# Nanobody variants against a Sutterellaceae phage tail assembly protein

The target is a phage tail assembly protein from Sutterellaceae.

Target sequence: MASYVLKTPITVSGNRIEKVDLREPTFNEICDLGLPGDQTEPDGKLKLLRKYLVVCSGLPEEAVGALGIRDAMALIGKVSDFFTSTD

Starting nanobody, numbered sequentially along the chain: QVQLQESGGGLVQAGGSLRLTCALSERILGFRELGWFRQPPGKEREFVASLEVFTGFAHYTDSVKGRFTISRDNAENTLYLQMNSLKTEDTAVYYCAARRGRGPRTASGFDYWGQGTQVTVSS

Modelled complex:
Amino acid sequence: MASYVLKTPITVSGNRIEKVDLREPTFNEICDLGLPGDQTEPDGKLKLLRKYLVVCSGLPEEAVGALGIRDAMALIGKVSDFFTSTD
Amino acid sequence: QVQLQESGGGLVQAGGSLRLTCALSERILGFRELGWFRQPPGKEREFVASLEVFTGFAHYTDSVKGRFTISRDNAENTLYLQMNSLKTEDTAVYYCAARRGRGPRTASGFDYWGQGTQVTVSS
Repeated sequence: MASYVLKTPITVSGNRIEKVDLREPTFNEICDLGLPGDQTEPDGKLKLLRKYLVVCSGLPEEAVGALGIRDAMALIGKVSDFFTSTD
Repeated sequence: QVQLQESGGGLVQAGGSLRLTCALSERILGFRELGWFRQPPGKEREFVASLEVFTGFAHYTDSVKGRFTISRDNAENTLYLQMNSLKTEDTAVYYCAARRGRGPRTASGFDYWGQGTQVTVSS
């Protein structure tokens, strides 16, 4: 579980969101989505990263799509942390 | 132990190309970022290029943009640096590096290092 305070709050179904909590994706989710780093097309990488944000945050795609670029990139960084070894 | 081993260095004429290879002893997916650094004669080790493992985004120092391309092969557990349009100022010992954590794209921000491979560009 990772937490991040948005620089630019967003609205989800009338609710203001100021903080996003991220869970680790499950193995099945990773298998279904694939890895962004394996995509050869730039558009495919960005779309897949958006899907990972949806899956890990639990926010609807519309809300994830409304994130400012600084917040989106910071959240992507937090998701990538789930894939690194801790030792 | 994490081990990184560079190869592919050598002597090349200005304007030529070389491809550097780095073999990693651990799976690429266990790292946050892989990188290439270089140490020109008499100078400090400097950042050349890096590849974020999860996102696939690449980063380059200004002097190599458009000439160098970083890439990887997860199945072969290998990082590459394709160096085109080489200049004499590219002469250096090139190092493969990796990290699991965040940090600046400088030598102090990377944790695992290879032994280096010499690249010499002659005029």

All structures here are computed, and every binding outcome is a prediction drawn from them rather than a measurement.

## CDR contacts with the target's helices and C-terminal tail

The first variant makes L29R, F54M and R100K in the starting design, which serves as the parent. In CDR1, L29 rests against target L35. In CDR2, F54 fills a largely hydrophobic patch formed by target P36, L49, Y52, V79, S80 and F83, and in CDR3, R100 hydrogen-bonds to target S85. The predicted effect of these mutations is to weaken binding, and they are dropped. The variant has no reliably modelled position on the target. Replacing a rigid ring with flexible methionine and putting a charge beside L35 could each disrupt hydrophobic contact.

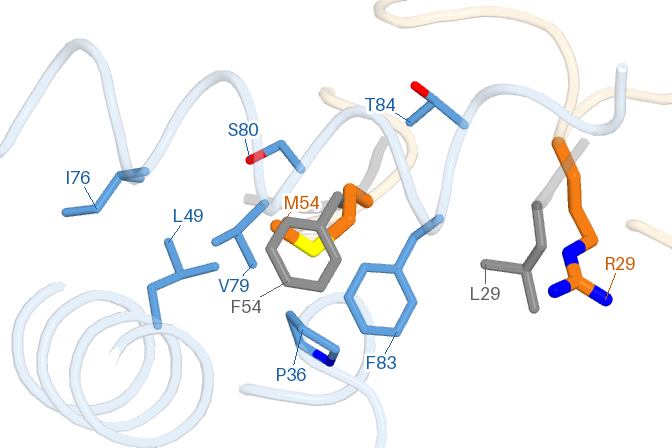
F54M and L29R near target P36, L49, V79 and F83, with old side chains in gray, new ones in orange and target residues in blue. Here and below, any dashes link polar atoms that lie close in one sampled model; the text follows the consensus of the predictions, so the two can differ.

The next variant combines R32S, G56H and R102N. Binder R32 and R102 each form a salt bridge with target D81 and a hydrogen bond to the backbone of target G77, while the backbone of G56 bonds to target K45. Compared with the parent, the combination produces looser predicted binding and is set aside. Its placement is uncertain, but neither serine nor asparagine can form a salt bridge, so leaving D81 without a positive partner is a plausible cause.

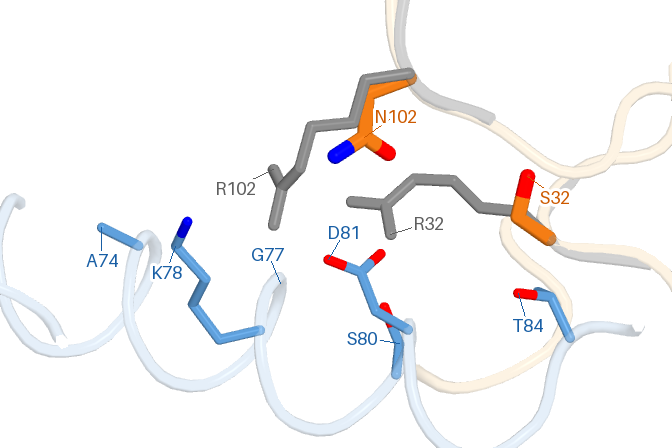
R102N and R32S near target G77, K78 and D81, with the variant laid onto the parent's pose.

G56D and R100Y alter the CDR2 glycine that bonds to target K45 and the CDR3 arginine that bonds to target S85. One would expect this variant to bind more tightly than the parent, and it becomes the new parent. D56 forms a salt bridge with K45 and lies against target G37, while Y100 stays against S85 without the hydrogen bond. Binder R32 gains contact with target T84, and binder F54 and R72 lose their interactions with G37. The new charge pair is the likeliest source of the gain, though the mutations are not separated.

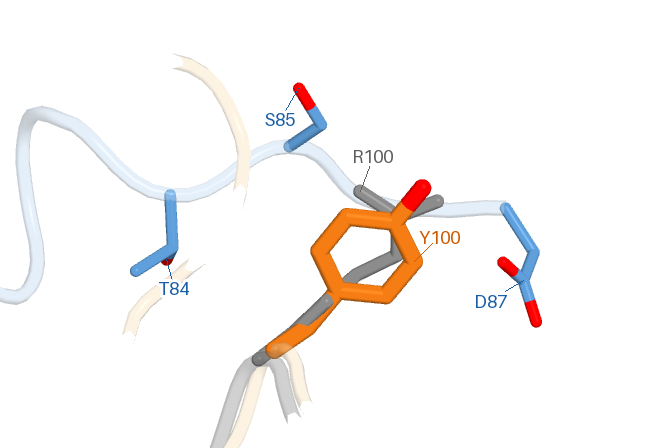
R100Y beside target T84, S85 and D87.

Another variant carries G30P, D56E and Y112F. Binder G30 makes a backbone-to-backbone hydrogen bond with target S85, D56 pairs with target K45, and Y112 in CDR3 only grazes target D87. For this variant, we'd expect binding to be far weaker than the parent's, so the parent stays. No dependable complex emerges. Proline lacks an amide hydrogen and restricts the backbone, which may disturb the pairing with S85, but the longer acid at position 56 could also be responsible.

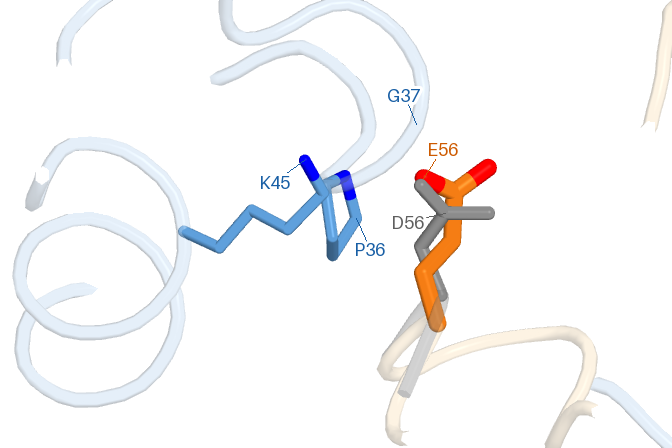
D56E beside target P36, G37 and K45.

G30R and F54L change the glycine paired with the target's S85 backbone and the ring seated in its hydrophobic patch. In terms of predicted binding, the pair is a large step backward and is not kept. The model cannot place this variant with confidence. Leucine is hydrophobic but may be too small to span the patch, and arginine may crowd a position where glycine lets the backbones approach closely.

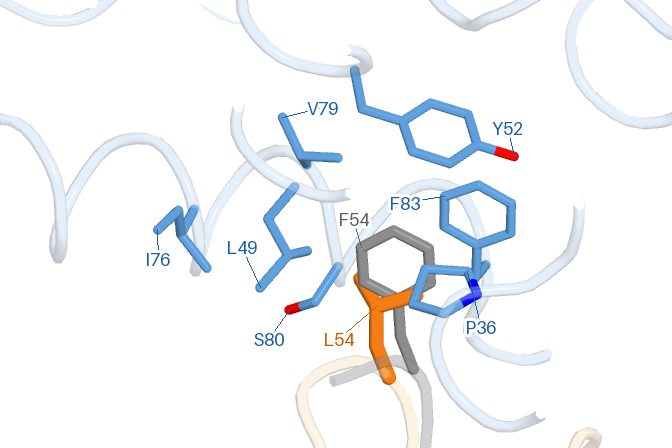
F54L among target P36, L49, Y52, V79 and F83.

## CDR3 and the surface around target D81

R32K, T55A and R102E are introduced together. Binder R32 and R102 share target D81 and G77, with R102 also close to the like charge of target K78, and T55 in CDR2 touches target L49. What these mutations do to predicted binding is strengthen it, and all three pass into the new parent. K32 keeps the interactions with G77, D81 and T84 and adds a hydrogen bond to target S80. A55 still touches L49, D56 gains a backbone hydrogen bond to target K45, and E102 makes no lasting contact. One well-placed positive charge appears sufficient for D81, and removing the second may relieve repulsion from K78.

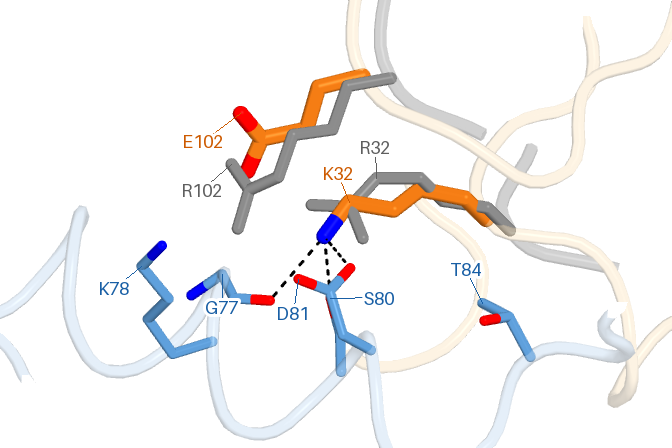
R32K and R102E near target G77, K78, S80 and D81.

Within CDR3, Y100K replaces the ring lying against target S85, and F110Y changes a residue with no consistent target contact. Set against the parent, this pair produces about equivalent predicted binding, and the parent is retained. K100 touches and hydrogen-bonds to S85, Y110 stays out of contact, and binder K32 loses its contact with target T84. These small changes may offset one another, and position 100 apparently need not be aromatic.

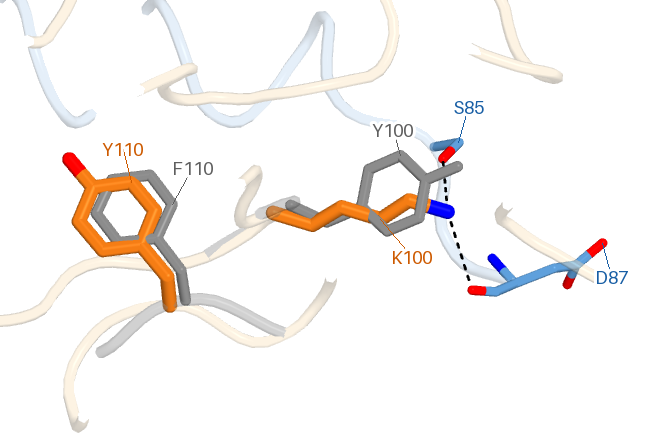
Y100K and F110Y, shown with target S85 and D87.

G101R and S108E change two CDR3 residues, neither of which regularly touches the target. One would expect the variant to bind more tightly than the parent, and both mutations are carried forward. R101 and E108 also stay clear of the target, so the contacts do not explain the gain. An effect on the shape of the loop is possible but unproven.

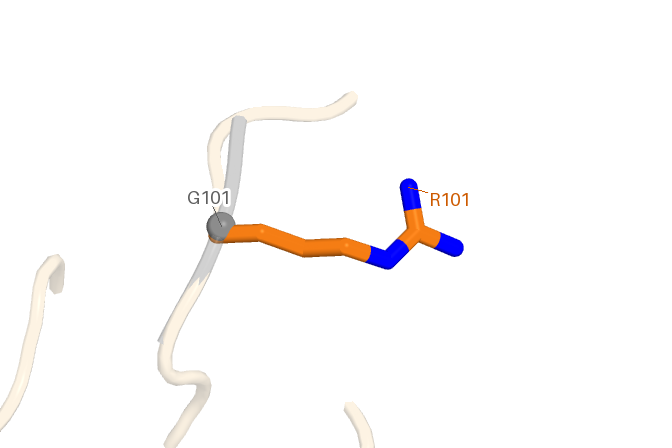
G101R, with no target residue close enough to be drawn.

## CDR1 and the contact with target K45

F31Y adds a hydroxyl to a CDR1 ring that brushes target T84, and D56E lengthens the acid that contacts target G37 and K45. For this variant, we'd expect much weaker binding than the parent's, and it is discarded. Y31 still brushes T84 and E56 keeps the salt bridge, so the contacts give no explanation. Both variants containing D56E fare badly, which suggests that length matters here as well as charge, although each carries other mutations.

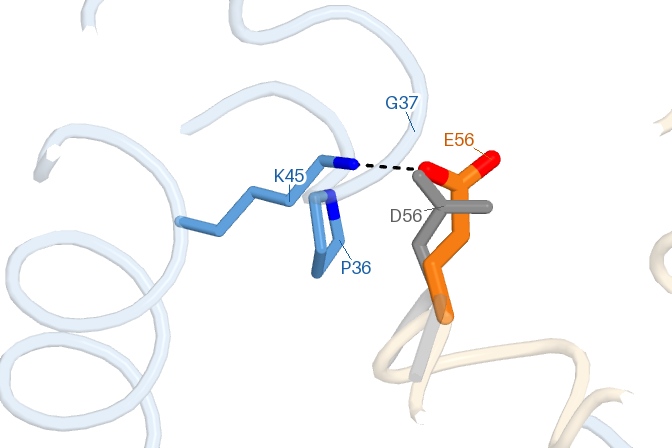
D56E next to target P36, G37 and K45.

K32R and D56G restore two starting residues. In the parent, K32 engages target G77, S80, D81 and T84, and D56 pairs with target K45. As modelled, the reversion is a step backward for binding, and K32 and D56 remain. R32 keeps the D81 salt bridge but touches S80 without a hydrogen bond, and G56 offers K45 only a backbone bond. Binder F54 gains contact with target L35 and a backbone bond to G37, and binder F57 reaches K45. These additions apparently do not make up for the lost side-chain interactions.

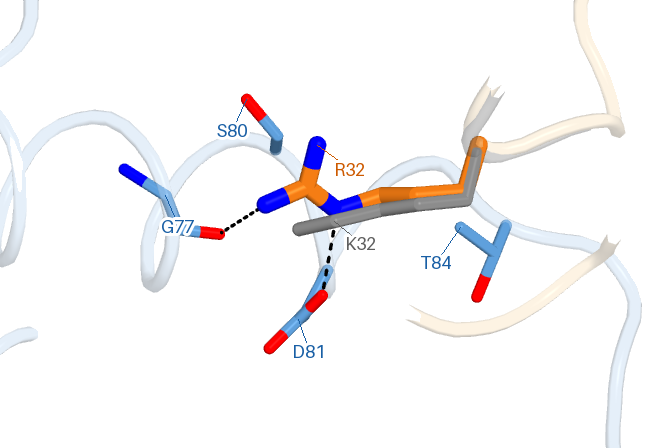
K32R beside target G77, S80, D81 and T84.

G30Q and Y100N alter two binder residues that meet target S85, G30 through its backbone and Y100 through its ring. Their predicted effect is to weaken binding, leaving the parent in place. Q30 keeps the backbone bond and adds contact with S85, whereas N100 only skims target T84, S85 and T86. Asparagine may be too short to rest against S85 as arginine, tyrosine and lysine do, though a cost from Q30 cannot be excluded.

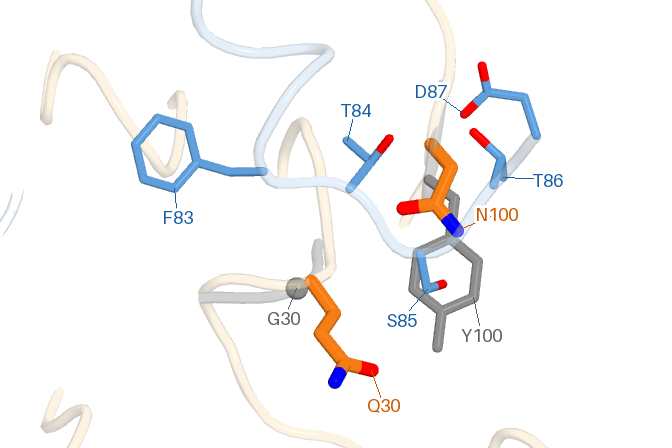
G30Q and Y100N along target residues F83 to D87.

## The hydrophobic patch and its rim

F54M and A55Y change adjacent CDR2 residues, the ring in the target's hydrophobic patch and the alanine against target L49. Relative to the parent, they produce far looser predicted binding and are rejected. No trustworthy binding geometry is found. Methionine may fill the patch poorly, and tyrosine may be too large for a site that accepts threonine and alanine.

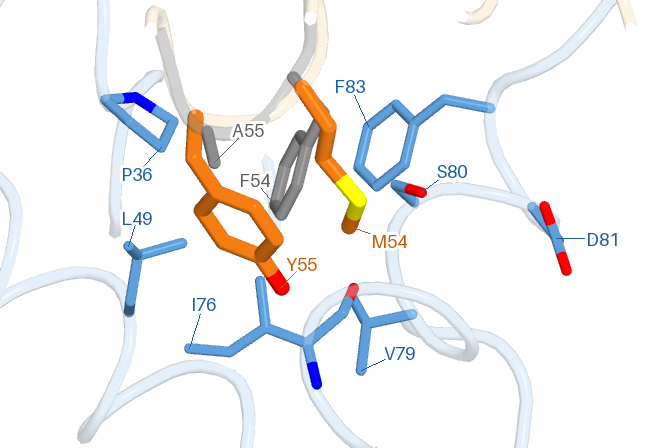
F54M and A55Y near target P36, L49, V79 and F83, with the variant laid onto the parent's pose.

In CDR1, L29I changes the residue against target L35, and G30S the one bonded to the target's S85 backbone. One would expect this variant to bind more weakly than the parent, which is kept. S30 preserves the backbone bond, but I29 makes only glancing contact with target L35 and F83. Isoleucine branches closer to the backbone and may fit less well, while serine may restrict a conformation that glycine allows.

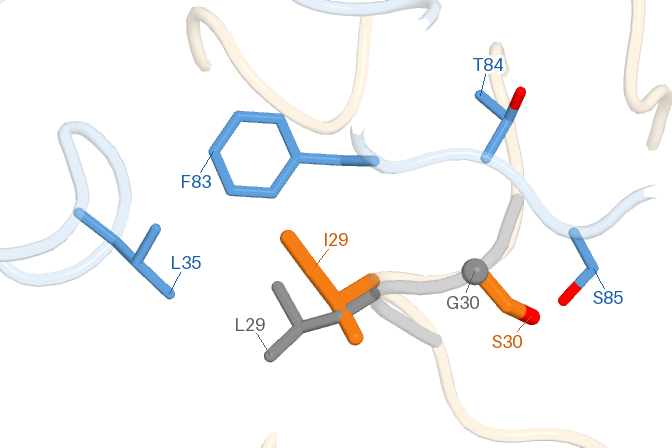
G30S and L29I near target L35, F83, T84 and S85.

F57W enlarges a CDR2 ring that lies against target L46, L49 and M73 in the parent, and Y100L replaces the ring against target S85. For this pair, we'd expect weaker binding than the parent's, and neither is adopted. W57 keeps L49 and M73 but trades L46 for target I76, and L100 moves from S85 to target T86. Either shift could account for the loss.

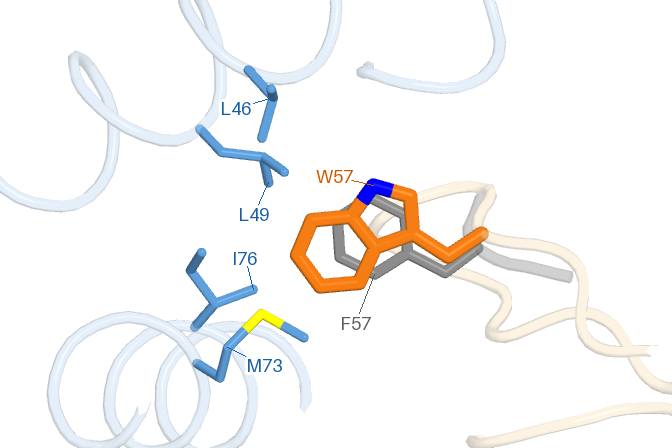
F57W among target L46, L49, M73 and I76.

D56Y and F57Y replace the acid paired with target K45 and the ring against target L46, L49 and M73. In terms of predicted binding, this is a major setback, and the parent stands. The variant's position on the target is unresolved. Y56 cannot form the salt bridge, and Y57 would bring a hydroxyl to a nonpolar surface, so both may contribute.

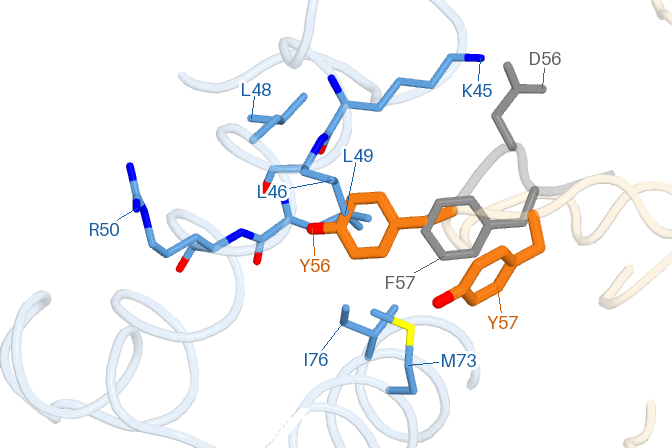
D56Y and F57Y near target K45, L46, L49 and M73, with the variant laid onto the parent's pose.

F54L, D56G and Y100A shrink the side chains that meet the target's hydrophobic patch, K45 and S85, respectively. Together they are predicted to weaken binding greatly, and they are not kept. The model finds no convincing arrangement of the complex, probably because several contact sites are weakened at once.

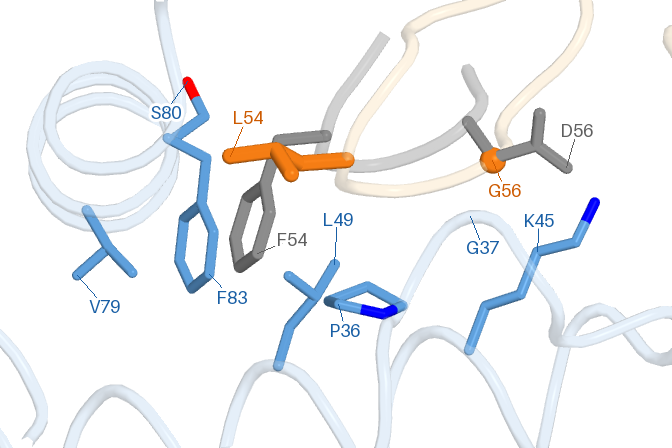
F54L and D56G near target G37, K45, L49, V79 and F83.

## What the predictions favor

The best design carries R32K, T55A, G56D, R100Y, G101R, R102E and S108E. It is predicted to bind far better than the starting nanobody, with moderate confidence in the modelled interface.

Final sequence: QVQLQESGGGLVQAGGSLRLTCALSERILGFKELGWFRQPPGKEREFVASLEVFADFAHYTDSVKGRFTISRDNAENTLYLQMNSLKTEDTAVYYCAARYREGPRTAEGFDYWGQGTQVTVSS

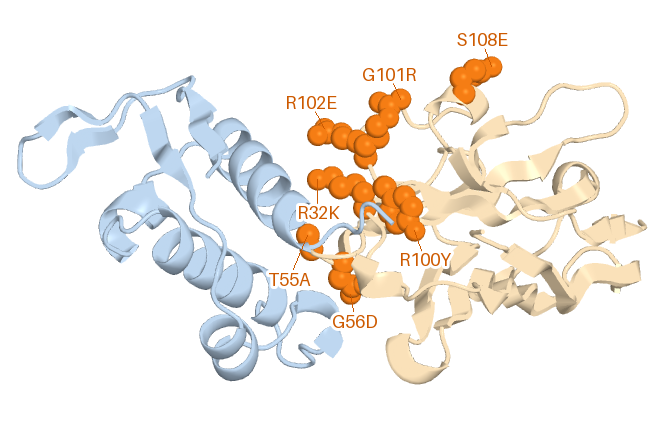
The whole final complex, with the target in pale blue, the binder in pale orange and side chains that differ from the start as orange spheres.

Because every variant combines mutations, the preferences at individual positions are inferences. The predictions favor a hydrophobic core in CDR2, with phenylalanine at binder position 54 in the patch around target P36, L49, Y52, V79 and F83, a small residue at 55, and phenylalanine at 57 against target L46, L49 and M73. Beside this core, they favor aspartate at 56 for target K45 and lysine at 32 for target G77, S80 and D81. At the rim, they favor leucine at 29 against target L35, glycine at 30 for backbone pairing with target S85, and a side chain at 100 that reaches S85, such as tyrosine or lysine. Binder R101 and E108 are favored as a pair without an evident contact.

The changes to avoid, on these predictions, are loss of the ring at 54, bulk at 55, a longer or uncharged residue at 56, and a larger or more polar ring at 57. Target D81 appears to need a positive partner, preferably one that stays clear of target K78.